# Minibinder design against a bacterial recombinase

Target, a bacterial recombinase: MGKEKSYKTLRRILDNTFAKFIKARDSDDNHFKCISCGQTKPLDQFNAGHYFSRGELSIRWDEKNVNGQCISCNKWKSGNIQGYEKGIKKKWGSGVIQELEIKKMQTKKYARFEMEILIIHYKSQLNA

Starting binder: MSHLIELVKTFETRQTFINFKKALLMVIAKYERQGKNLEDLKEMYEILKVVDEEFAKNEKRKAQ

In silico complex, binder last:
């Protein structure tokens, strides 16, 4: 009733909700195109792969930092970062990495109320 | 000021913005029922009113 979820619990819920949003955005008819290798893969190989790691808190839930990535590329050494870079430049434009680097330099942490809003927002996007 | 304001500026449609504002109002209502501090949420709502006005301006220009 008045139970408040911990910050870590909200982060986990938002991680899961955001990953579902990315999967829905990047998928078509049970397939997706891997951001790193460019090959079309079945959804059972889908990962919501981060270009800059999840530890970069200012861009953890940035829609351009997270893209569909196949298991092979995601688990490949260094996550096939060179393929990922080429892929996001093609998808989001040549300036996307500079944009993300600028945002990454921000040390600002998401506030509790911001995460709560984002959870509702992305859930509404999934149910639309 | 906020990650969310930067996100809202990327919305392509006013419908997405309206849905986001509904999410904000739901959190405001939750915090109000719990007796929690509303200052940050109210500040964000006031900022979103300005953003809403910009969407309205842009819709007029596109319709011209």

All structures and binding effects here were computed predictions, not measurements.

## 1. p.Glu6Arg + p.Leu7Ala

In binder helix 1, Glu6 grazed the target's Lys103 and Gln106, and Leu7 its Glu63, Leu118 and Tyr122. Honestly, this mutant looked like a step backward in the predictions, and it was dropped. Ala7 was probably too short to reach the target, Arg6 only brushed Gln106, and the binder's His3 lost several contacts.

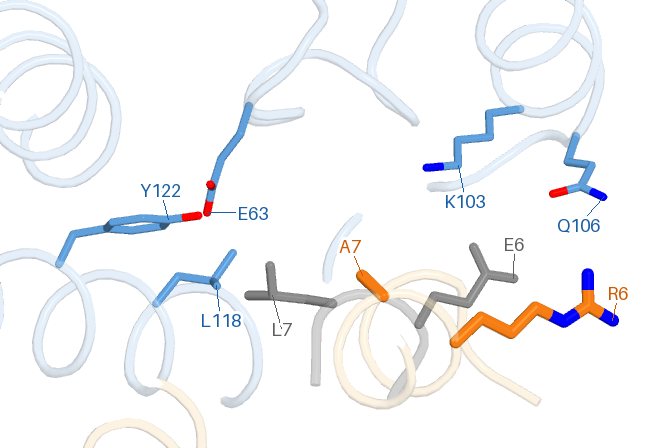
p.Leu7Ala + p.Glu6Arg near target Gln106, Leu118 and Tyr122, with old side chains gray, new ones orange and the target blue. The close-ups each come from a single predicted structure, whose polar contacts are dashed; the text counts only contacts that most of the models share.

## 2. p.Leu7Phe + p.Met44Asp

Leu7 skimmed target Leu118 and its neighbors, while Met44 in helix 3 lay against target Phe113. With these replacements, the binder was predicted to hold more firmly, and it became the current lead. Phe7 settled against target Leu118 and His121, and Asp44 still met Phe113. The ring's longer reach was the likelier benefit, though neither replacement was tried alone.

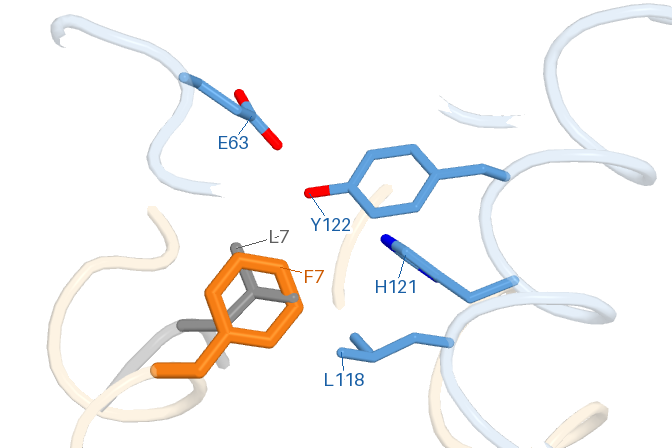
p.Leu7Phe beside target Leu118 and His121.

## 3. p.Leu4Arg + p.Val27Ile

Leu4 (helix 1) covered target Glu114, Ile117 and Leu118, and Val27 (helix 2) met Glu116 and Ile117. Introduced into the current lead, the pair produced a large predicted loss in binding and was discarded. No reliable binding arrangement emerged. Charge on this greasy patch, or crowding by isoleucine, may have been responsible.

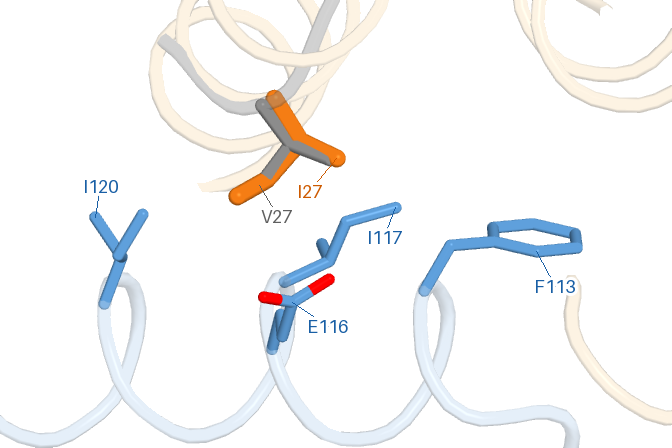
p.Val27Ile near target Glu116 and Ile117.

## 4. p.His3Phe + p.Met26Gln

His3 (helix 1) touched target Ser58, Lys108 and Tyr110 and hydrogen-bonded to the Lys108 backbone. Met26 (helix 2) rested on target Ile120. When both were replaced, predicted binding went down sharply, so the lead stayed. Phe3 kept some packing, but its ring could not donate that hydrogen bond. Gln26 still met Ile120, perhaps less favorably for being polar.

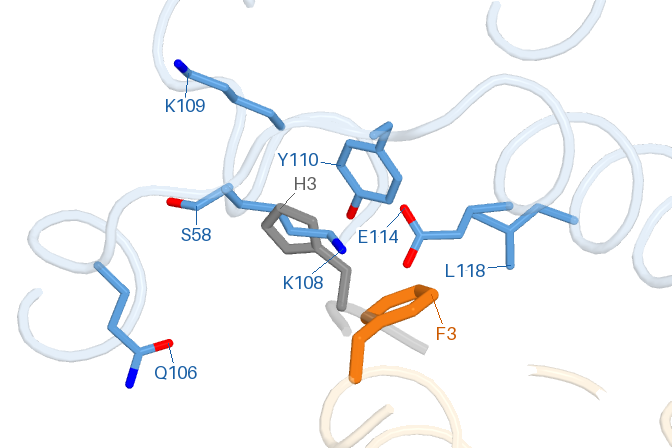
p.His3Phe among target Ser58, Lys108 and Tyr110.

## 5. p.His3Tyr + p.Phe20His

His3 bonded to the target's Lys108 backbone, and Phe20 in helix 2 lay across target Ile117 and His121. These replacements strongly disfavored binding in the model and were not kept. The binder could not be placed with confidence. A smaller, more polar ring at position 20 may have covered Ile117 poorly.

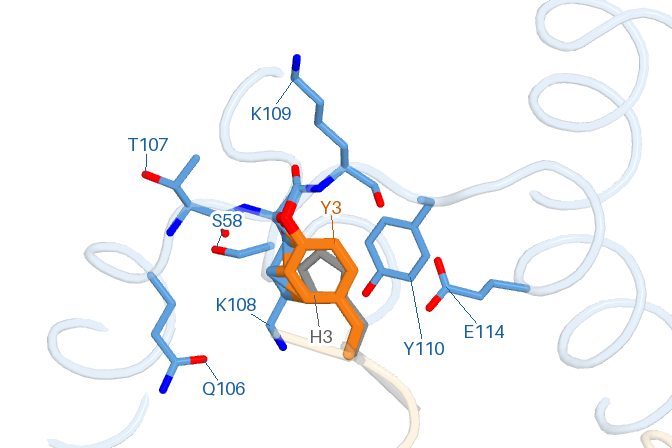
p.His3Tyr near target Lys108 and Tyr110.

## 6. p.Thr10Tyr + p.Phe20Asn

Thr10 in helix 1 just reached target Lys103, while Phe20 covered Ile117 and His121. The mutant looked like a big step backward in predicted binding and was dropped. Its position on the target was again uncertain, which pointed to the loss of Phe20's hydrophobic ring as a shared cause.

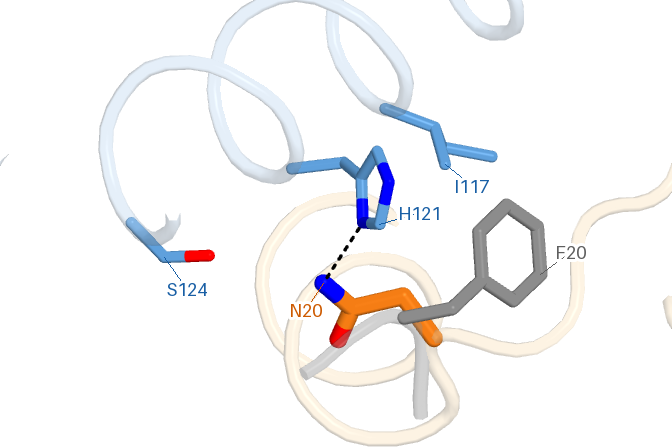
p.Phe20Asn facing target Ile117 and His121.

## 7. p.Phe20Met + p.Ala23Leu

Phe20 and Ala23, a turn apart in helix 2, shared target His121, and Ala23 also met Ile120. With both replaced, the binder was predicted to hold far less firmly, and the lead was unchanged. Met20 kept Ile117 but lost His121, while Leu23 retained both contacts. Hydrophobicity alone seemed insufficient: shape probably mattered too.

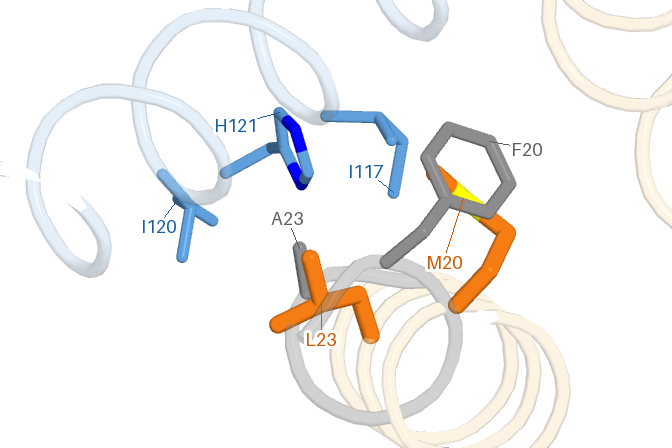
p.Ala23Leu + p.Phe20Met against target Ile117, Ile120 and His121.

## 8. p.Asp44Met + p.Asn58Phe

In helix 3, Asp44 sat against target Phe113, and Asn58 had no lasting target contact. Introduced together, the replacements produced a predicted gain, making this mutant the current lead. The restored Met44 reached both Phe113 and Ile117, a nonpolar surface that plausibly suited it better than a carboxylate. Phe58 stayed clear of the target, leaving its contribution unknown.

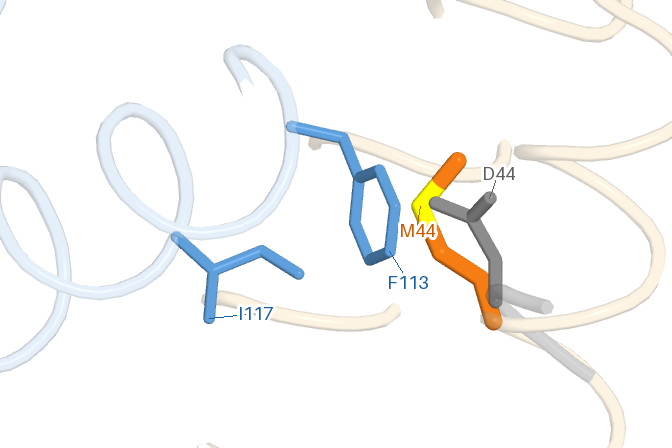
p.Asp44Met beside target Phe113 and Ile117.

## 9. p.Ala23Asn + p.Tyr31Asp

Ala23 nestled among target Ile117, Ile120 and His121. Further along helix 2, Tyr31 touched target Phe113 and hydrogen-bonded to Glu116. When these replacements were applied, predicted binding went down, and they were dropped. Asn23 kept only Ile120, probably fitting the snug site poorly. Asp31 made no stable contact and may have been repelled by Glu116.

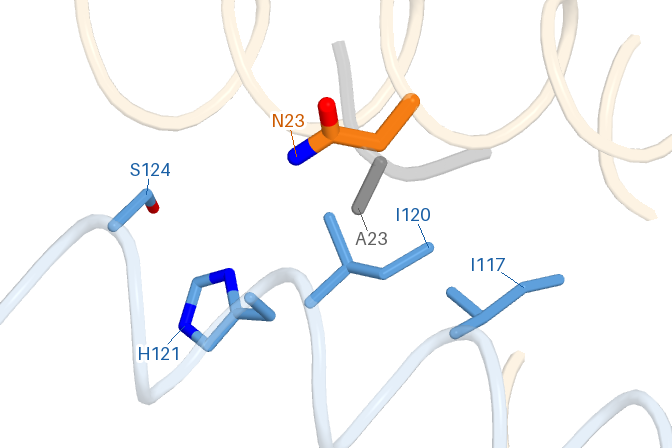
p.Ala23Asn near target Ile117, Ile120 and His121.

## 10. p.Glu39Asp + p.Tyr45Lys

Neither Glu39 nor Tyr45, both in helix 3, consistently touched the target. The replacements had a neutral influence on predicted binding and were not adopted. The new side chains also stayed out of the interface, which probably explained the tolerance.

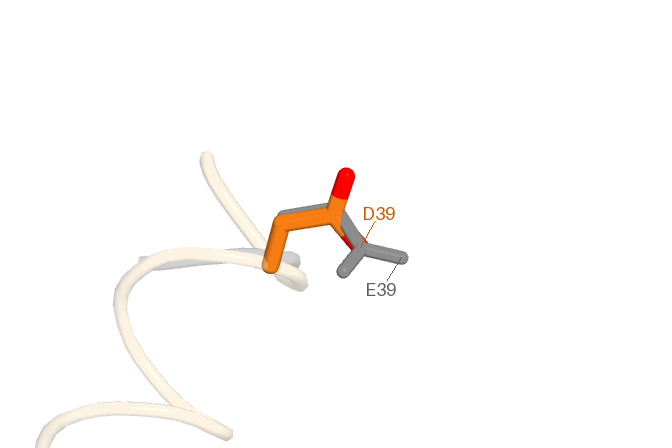
p.Glu39Asp, with no target residue close enough to draw.

## 11. p.Ala23Tyr + p.Tyr31Lys

Ala23 fitted against target Ile117, Ile120 and His121, and Tyr31 against Phe113 and Glu116. Honestly, the mutant looked like a predicted setback, and the lead stood. Tyr23 hydrogen-bonded to target Ser124, and Lys31 formed salt bridges with Glu4 and Glu116. However, Tyr23 missed Ile117, and the binder's Asn19 and Phe20 lost hydrogen bonds, suggesting that the bulky ring displaced helix 2.

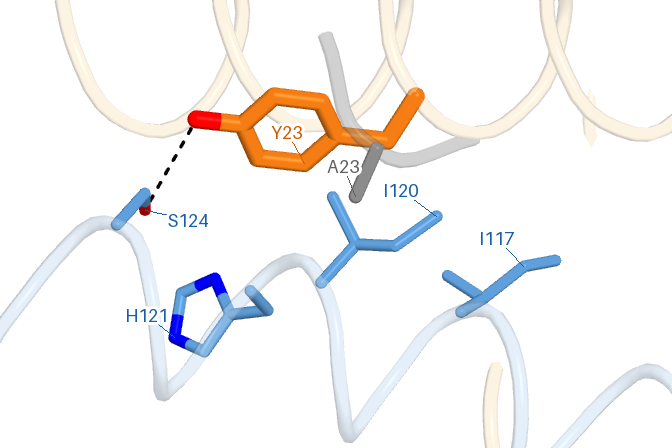
p.Ala23Tyr near target Ile120, His121 and Ser124.

## 12. p.Asp40Ser + p.Glu43Gln

Asp40 and Glu43 in helix 3 both bordered target Phe113. With these replacements, the binder was predicted to hold about as firmly, so the lead stayed. Ser40 and Gln43 both still met the ring, which apparently did not require negative charge here.

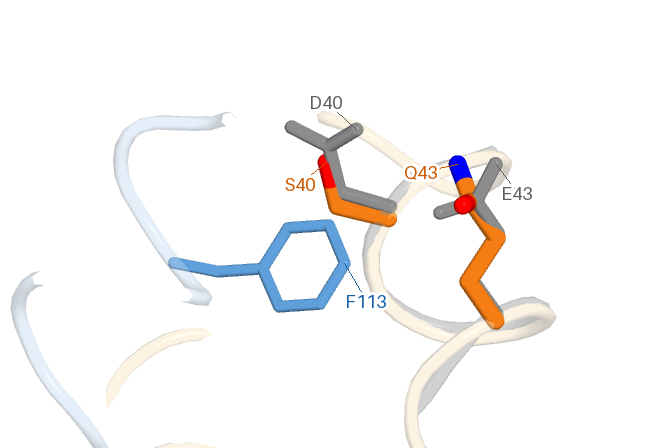
p.Glu43Gln + p.Asp40Ser around target Phe113.

## 13. p.His3Arg + p.Tyr31His

His3 contacted target Ser58, Lys108, Tyr110 and Glu114, while Tyr31 met Phe113 and Glu116. Introduced into the current lead, the pair produced no net predicted change and was set aside. Arg3 hydrogen-bonded to target Gln106 and the Ser58 and Lys108 backbones, and His31 kept the bond to Glu116. Other donors could apparently stand in.

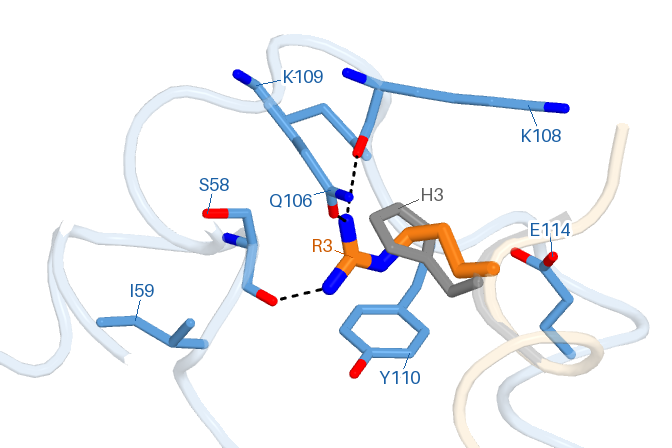
p.His3Arg among target Ser58, Gln106, Lys108 and Tyr110.

## 14. p.Tyr31Ser + p.Glu43Asn

Tyr31 and Glu43 flanked target Phe113, with Tyr31 also bonded to Glu116. When both were replaced, predicted binding stayed flat, and the lead was retained. Asn43 kept its contact, but Ser31 had none. Tyr31 therefore seemed dispensable, implicating position 23 in the losses of mutants 9 and 11.

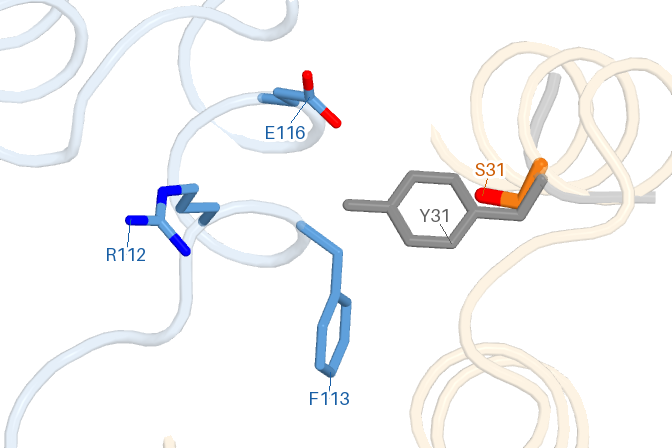
p.Tyr31Ser near target Phe113 and Glu116.

## 15. p.His3Tyr + p.Gln15His

His3 bonded to the target's Lys108 backbone, and Gln15 in helix 2 grazed target Gln125 and Ala128. The pair was neutral for modelled binding and was not carried forward. Tyr3 preserved the backbone bond and added contact with Gln106, while His15 only brushed Ala128. This suggested that p.Phe20His had caused mutant 5's loss.

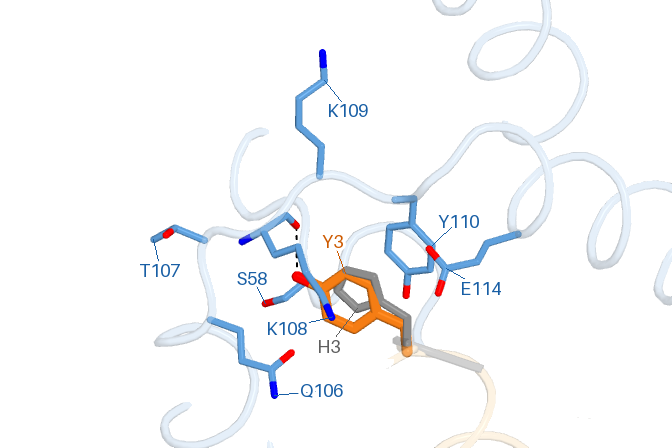
p.His3Tyr beside target Gln106, Lys108 and Tyr110.

## 16. p.Phe7Lys + p.Gln15Val

Phe7 lay against target Leu118 and His121, and Gln15 skimmed Gln125 and Ala128. The mutant looked like a wash in the predictions, leaving the lead in place. Lys7 kept Leu118 and hydrogen-bonded to target Tyr122 and the Trp61 backbone, perhaps offsetting the lost ring. Val15 remained peripheral.

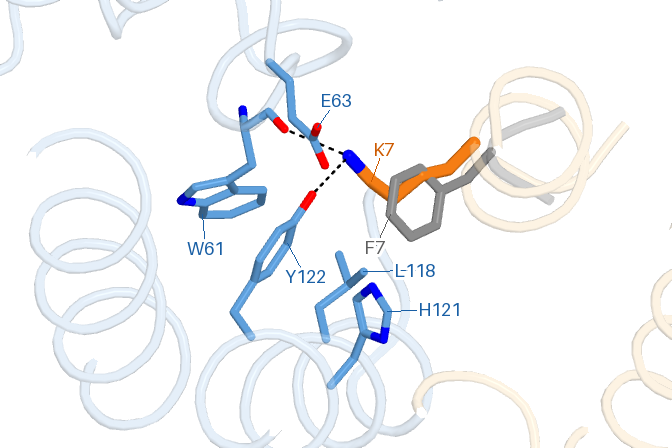
p.Phe7Lys near target Trp61, Leu118 and Tyr122.

## 17. p.Asn19Asp + p.Lys30Arg

In helix 2, Asn19 touched target Ser124 and hydrogen-bonded to Gln125, while Lys30 formed salt bridges with Glu4 and Glu116. With these replacements, the binder was expected to hold about as firmly, and they were not kept. Asp19 preserved both contacts, and Arg30 bridged only Glu116, so the link to Glu4 seemed minor.

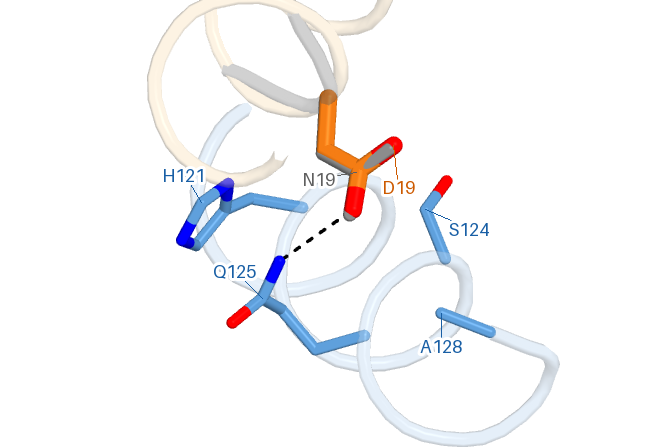
p.Asn19Asp beside target Ser124 and Gln125.

## Final design and the target's preferences

Mutant 8 was the best overall, differing from the start by p.Leu7Phe + p.Asn58Phe. Its predicted binding was far better, and its interface was modelled confidently.

Final binder: MSHLIEFVKTFETRQTFINFKKALLMVIAKYERQGKNLEDLKEMYEILKVVDEEFAKFEKRKAQ

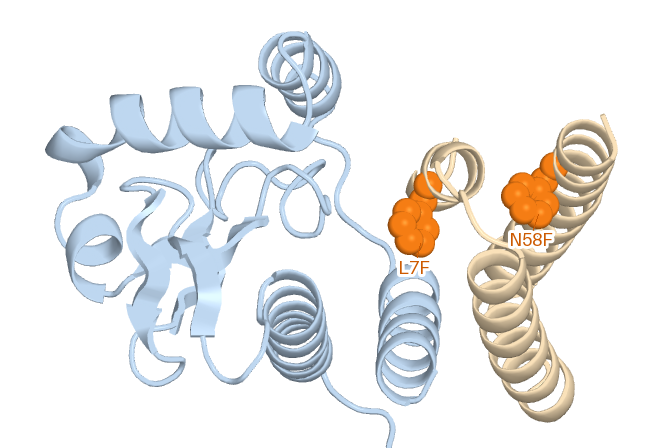
The final complex, target pale blue and binder pale orange, with side chains that differ from the start as orange spheres.

The predictions favored close nonpolar coverage of the target helix bearing Phe113, Ile117, Leu118, Ile120 and His121. On the binder, that meant aromatic Phe20, small Ala23, and hydrophobic Leu4, Met26, Val27 and Met44, although paired replacements left individual contributions uncertain. Position 7 suited a side chain long enough to reach target Leu118, such as phenylalanine or lysine. Position 3 suited a hydrogen-bond donor to the target's Lys108 backbone: histidine, arginine or tyrosine.

Binder positions 15, 31, 39, 40, 43 and 45 tolerated change, and 19 and 30 accepted similar residues. The predictions argued against replacing Phe20, enlarging Ala23, or putting charge on the hydrophobic patch, and extra polar contacts did not appear to compensate for a poorer fit there.